Interviewer: The target is the sporulation transcriptional regulator SpoIIID.

Target sequence: MHDYIKERTLRIGRHIVETKKTVRTIAKEFGVSKSTVHKDLTERLPEINPELANQVKEVLEYHKAIRHLRGGEATRKKYKVNPKSEDTAKPVG

Starting minibinder: PPPEEAEDAGLTVEALRRRARRVDPRDIRGMRRLFRAVKRFYDREPQAASEAEEIGLFLGEQLLAVGSEEAGALAKEIYHYIYD

All structures and outcomes here are computed predictions, untested by experiment.

What happens when the binder takes Glu61Gln, Tyr81Gln and Tyr83Asp together?

Designer: The mutant ranks far lower than the start. Originally, Glu61 forms a salt bridge with target Arg70, Tyr81 lies against target Arg24, and Tyr83 nestles among target Thr22, His63, Ile66 and Arg67. Afterwards the binder has no reliable placement, and no single change can be blamed.

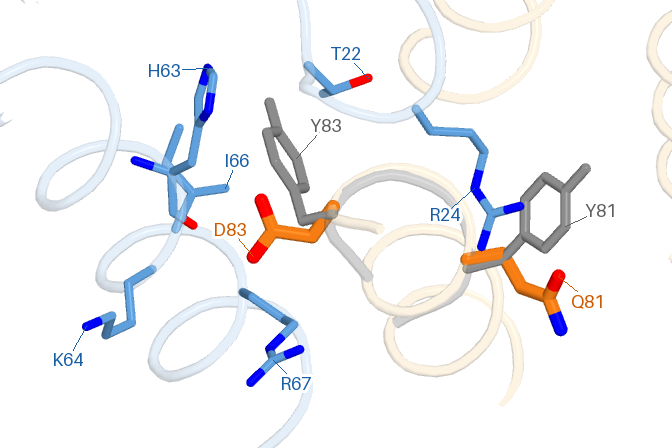
Tyr83Asp and Tyr81Gln overlaid on the earlier pose near target Thr22, Arg24, His63, Ile66 and Arg67, with old side chains gray, new ones orange and target residues blue. Here and below, any dashes link polar atoms that lie close in one sampled model; some don't hold up in repeat predictions, and the text doesn't count them.

Interviewer: And Tyr83Asp alone?

Designer: It is predicted to be severely damaging, so the start remains the running best. This change in helix 5 is enough to leave the docking uncertain. A short, charged aspartate probably cannot cover the surface that the tyrosine ring does.

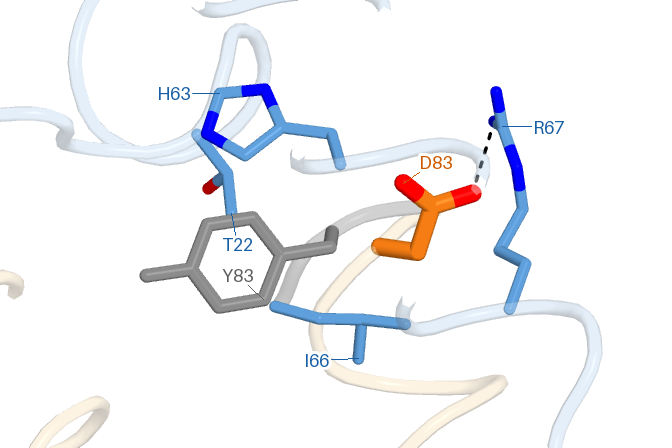
Tyr83Asp beside target Thr22, His63, Ile66 and Arg67.

Interviewer: What about Ala49Tyr, Gly72Ser and Asp84Glu?

Designer: That mutant ranks far lower. Beforehand, Ala49 touches target Lys28, Gly72 has no lasting partner, and the terminal Asp84 pairs with target Arg24 and Lys34. Each replacement is larger, but with no dependable arrangement to inspect, their effects cannot be separated.

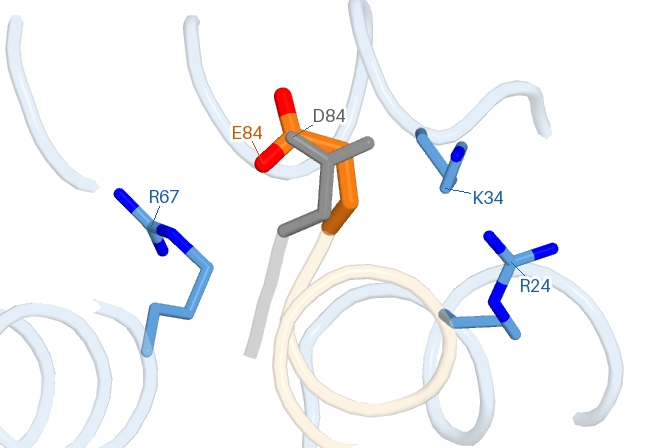
Asp84Glu with target Arg24, Lys34 and Arg67.

Interviewer: How do Tyr42Glu, Ala49Leu and Gly72His fare?

Designer: They are predicted to be very damaging, and no convincing complex emerges. Tyr42, in binder helix 3, normally rests against target Arg24, Thr25 and Lys28 and hydrogen-bonds to Thr25. Losing that ring may matter, though the other changes could contribute.

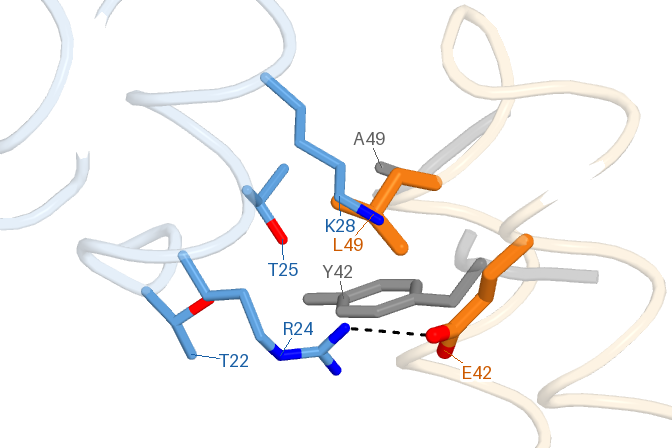
Tyr42Glu and Ala49Leu near target Thr22, Arg24, Thr25 and Lys28.

Interviewer: What does His80Asn do?

Designer: It ranks higher and becomes the running best. The histidine in helix 5 only grazes target Arg67, whereas asparagine hydrogen-bonds to it. The amide oxygen is a good acceptor and may be better placed to meet the arginine.

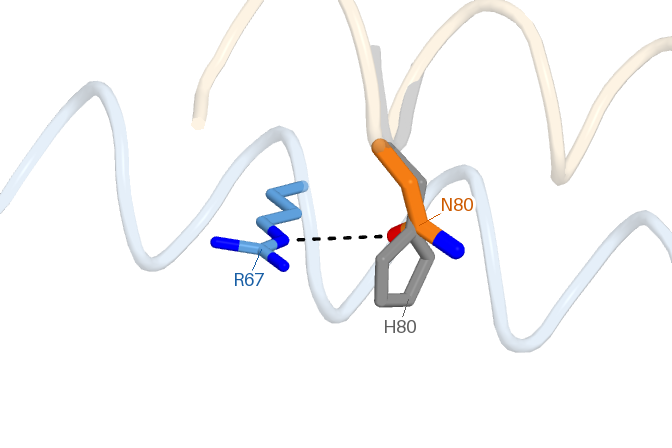
His80Asn next to target Arg67.

Interviewer: With Asn80 in place, what about Glu53Asp?

Designer: The prediction is that it is highly damaging. Glu53, in helix 4, fits against target Lys21 and Thr22 and hydrogen-bonds to Thr22 and Thr25. Aspartate keeps the bonds to those threonine side chains but loses the packing and a bond to the Thr22 backbone. Binder Glu54 also loses its salt bridge to Lys21. With the charge unchanged, reach seems to be what matters.

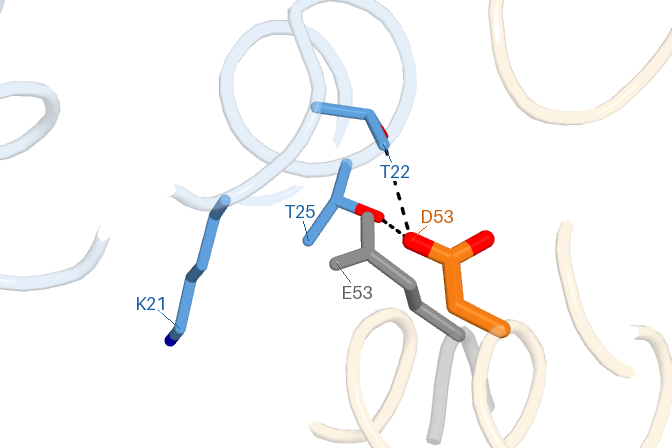
Glu53Asp among target Lys21, Thr22 and Thr25.

Interviewer: And Glu54Phe, next door?

Designer: This one ranks lower. The salt bridge to target Lys21 disappears, and phenylalanine finds no consistent contact in exchange, which suggests the charge pair is useful.

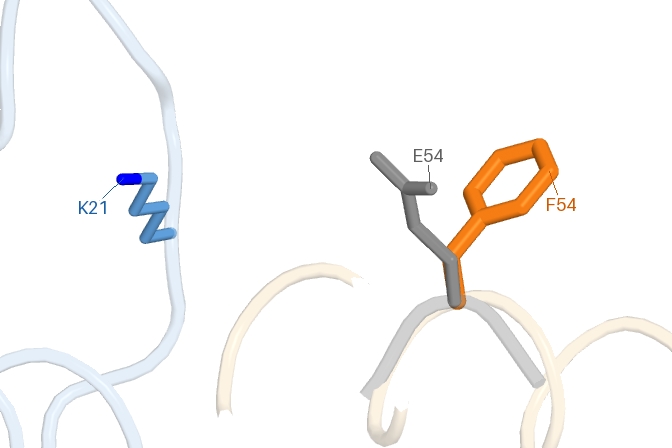
Glu54Phe near target Lys21.

Interviewer: How does Tyr83Ile compare?

Designer: It ranks far below the running best, and the binder cannot be placed with any certainty. Since both isoleucine and aspartate fare badly, the target patch around His63 and Ile66 appears to need something like tyrosine's long, flat ring, beyond mere hydrophobicity.

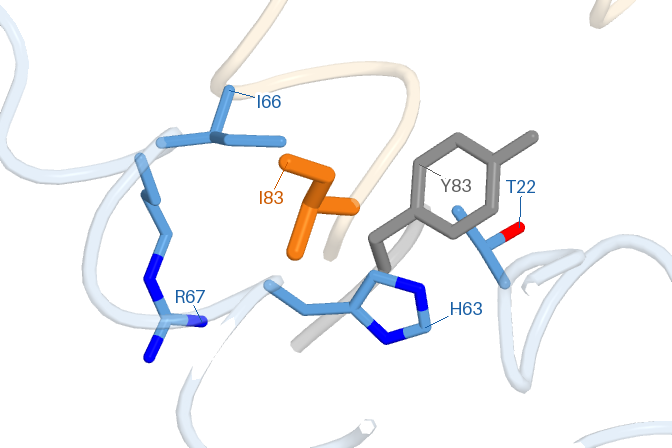
Tyr83Ile with target Thr22, His63, Ile66 and Arg67.

Interviewer: What comes of Tyr42Asp?

Designer: It is predicted to be severely damaging. The tyrosine's contacts with target Arg24, Thr25 and Lys28 give way to an unresolved docking. An acid might look suited to those positive neighbours, but arginine and lysine also have long hydrocarbon stems, which a ring probably covers better.

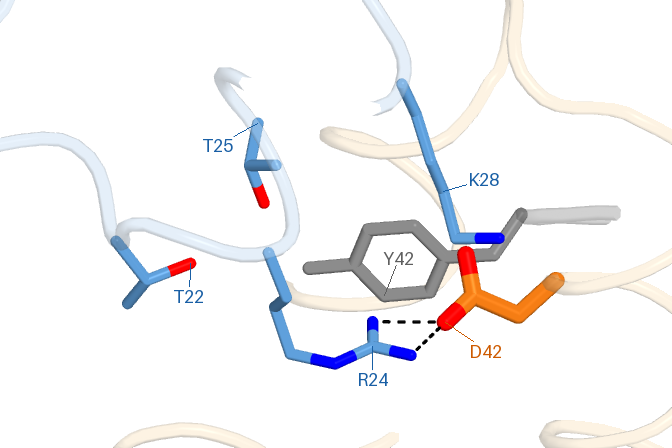
Tyr42Asp beside target Thr22, Arg24, Thr25 and Lys28.

Interviewer: And Leu64Gln?

Designer: The mutant ranks much lower. Leucine in helix 4 leans on target Arg70, while glutamine sits against target Gly71 instead. The salt bridges from binder Glu54 to Lys21 and binder Glu61 to Arg70 vanish, although binder Asp84 gains one with target Arg67. A nonpolar side chain may help seat this helix.

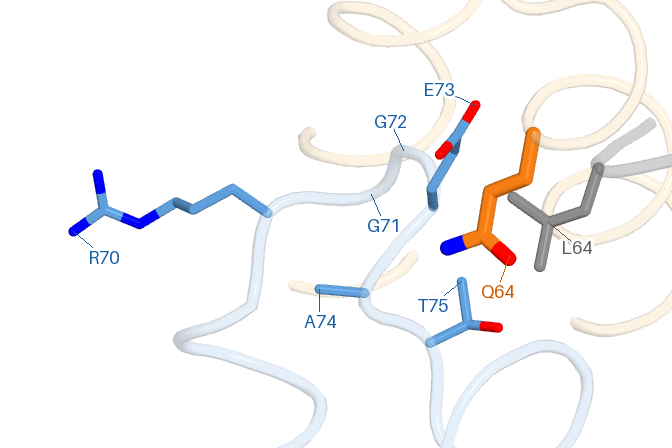
Leu64Gln along the target stretch from Arg70 to Thr75.

Interviewer: What is the effect of Glu69Ile?

Designer: It is predicted to be damaging. Glutamate has no regular target partner, while isoleucine meets target Lys78 and binder Ser50 gains packing with target Lys21. These added contacts do not explain the drop.

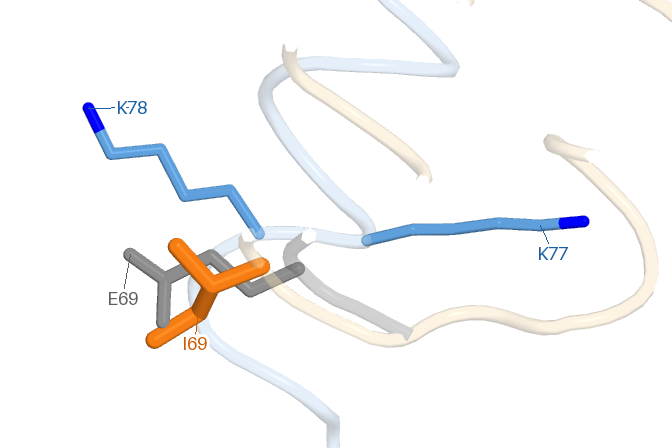
Glu69Ile near target Lys77 and Lys78.

Interviewer: Suppose Tyr42Arg, Glu53Thr and Tyr81Gln come together?

Designer: Then the design ranks far lower, with no trustworthy pose. It gives up the rings against target Arg24 and the glutamate that reaches target Thr22, and puts a positive charge by a positive patch. Any of these could be responsible.

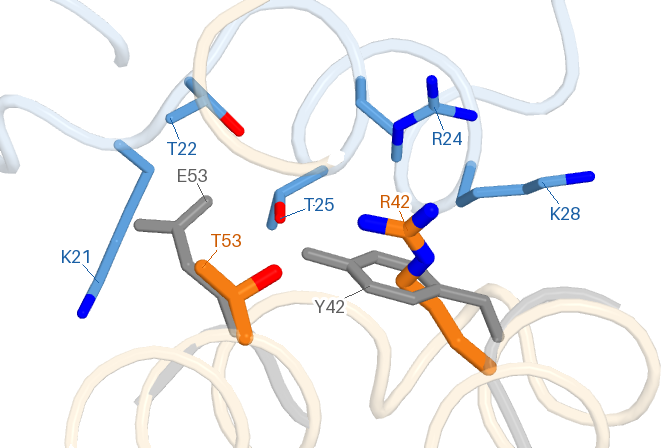
Glu53Thr and Tyr42Arg overlaid on the earlier pose, with target Lys21, Thr22, Arg24, Thr25 and Lys28.

Interviewer: What about Pro3Glu?

Designer: That change is predicted to be advantageous and joins Asn80 in the running best. Neither residue, in helix 1, keeps in touch with the target, and binder Glu61 loses its salt bridge to target Arg70. The contacts leave the gain unexplained.

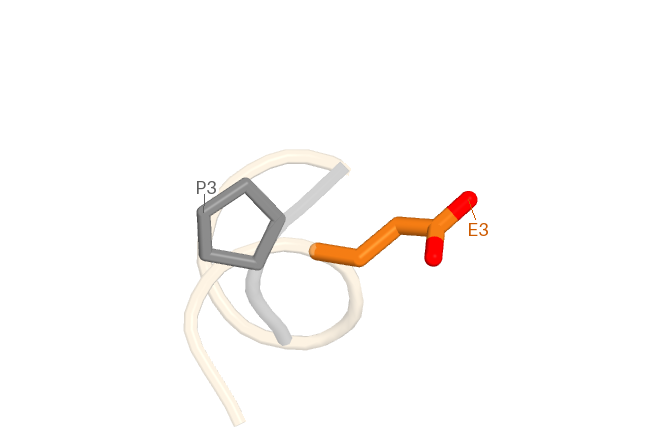
Pro3Glu, with no target residue close enough to be drawn.

Interviewer: How does Ile82Val do on that background?

Designer: It ranks lower. The backbone of Ile82 hydrogen-bonds to target Thr22, whereas valine merely brushes Thr22 and Arg24. Binder Glu53 and Glu54 lose contacts with target Lys21, as does binder Lys76 with target Gly71. Binder Glu61 regains target Arg70 and binder Leu64 reaches target Ala74, apparently without compensating. The smaller side chain may alter how helix 5 sits.

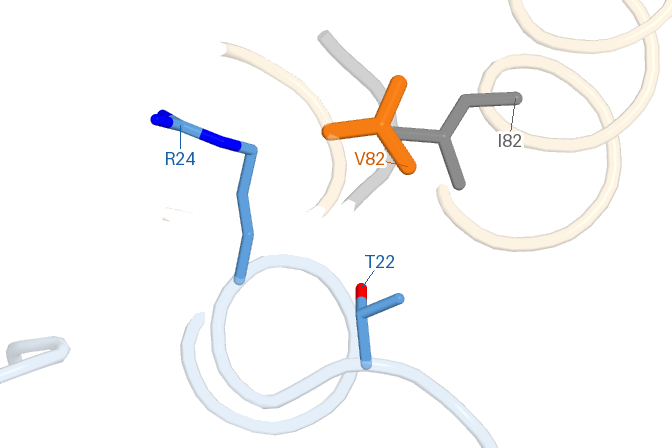
Ile82Val beside target Thr22 and Arg24.

Interviewer: And Ala49Tyr by itself?

Designer: It is predicted to be very damaging. Alanine in helix 4 tucks against target Thr25 and Lys28, while tyrosine meets Lys28 and Glu29, and the binder shifts. Some contacts form elsewhere, but binder Pro46 leaves Lys28, and binder Ser50 and Glu53 lose contacts with target Lys21. The space seems too tight for a ring, consistent with the earlier combinations carrying tyrosine or leucine here.

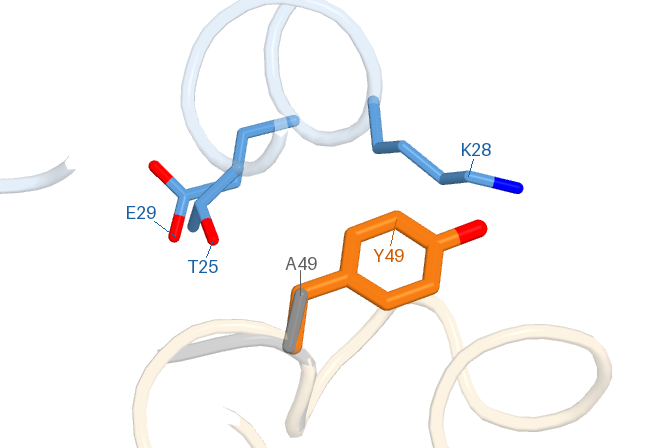
Ala49Tyr with target Thr25, Lys28 and Glu29, the old binder overlaid on the new pose.

Interviewer: What happens with Tyr42Phe, Gly56Phe and Lys76Gly?

Designer: This mutant ranks higher, and all three changes are kept. Phe42 lies against target Arg24, Thr25 and Lys28 without tyrosine's hydrogen bond to Thr25, suggesting that the ring matters more than the hydroxyl. Position 56 has no stable target contact either way. Lys76 rests on target Gly71, while glycine only skims Arg70 and Gly71. Binder Ala49 also loses its packing, and binder Asn80 its bond to target Arg67. No one change can take the credit.

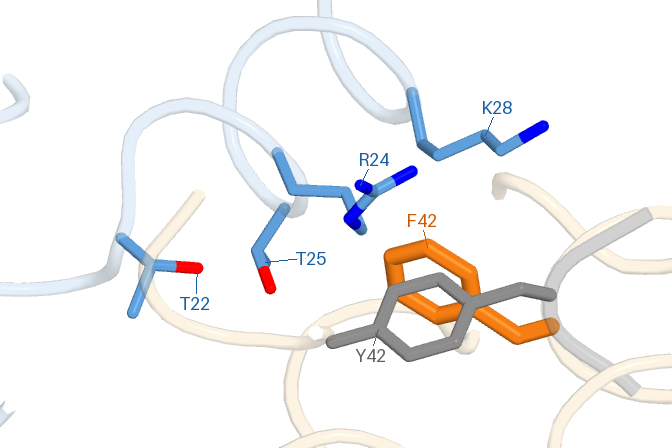
Tyr42Phe among target Thr22, Arg24, Thr25 and Lys28.

Interviewer: Which design is best overall?

Designer: The one carrying Pro3Glu, Tyr42Phe, Gly56Phe, Lys76Gly and His80Asn. It ranks far higher than the start, and its interface is predicted with confidence.

Final sequence: PPEEEAEDAGLTVEALRRRARRVDPRDIRGMRRLFRAVKRFFDREPQAASEAEEIFLFLGEQLLAVGSEEAGALAGEIYNYIYD

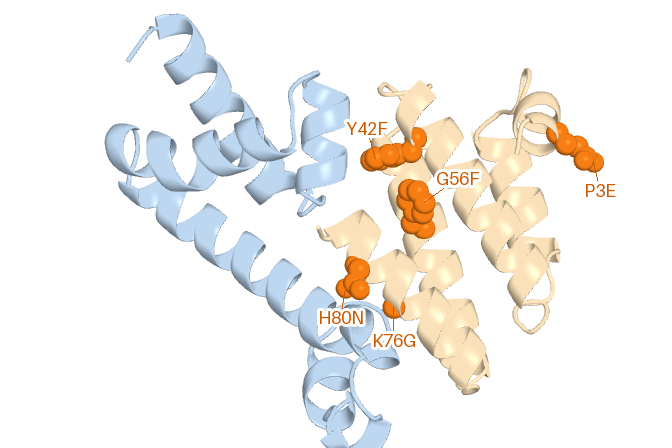
The whole final complex, with the target pale blue, the binder pale orange and side chains that differ from the start as orange spheres.

Interviewer: So what does this target want from a binder?

Designer: The predictions favor aromatic rings at binder position 42, against target Arg24, Thr25 and Lys28, and at 83, where tyrosine meets target Thr22, His63, Ile66 and Arg67. They also favor glutamate's full reach at 53 for the target threonines, leucine at 64 against target Arg70, isoleucine at 82 and a small residue at 49. Asparagine is preferred to histidine at 80, though its hydrogen bond does not persist.

Around these, binder acids meet the target's positive charges: Asp43 with Lys28, Glu54 with Lys21, Glu61 with Arg70, and Asp84 with Arg24, Lys34 and Arg67. Of those, only Glu54 is probed by a single change. Binder Tyr79 and Tyr81 add packing against target Arg70 and Arg24, respectively.

The predictions argue against trading the rings at 42 or 83 for acids, even on so positive a surface, and against isoleucine at 83. They also disfavor shortening 53 or 82, crowding 49, making 64 polar, and replacing the glutamates at 54 or 69 with hydrophobic residues.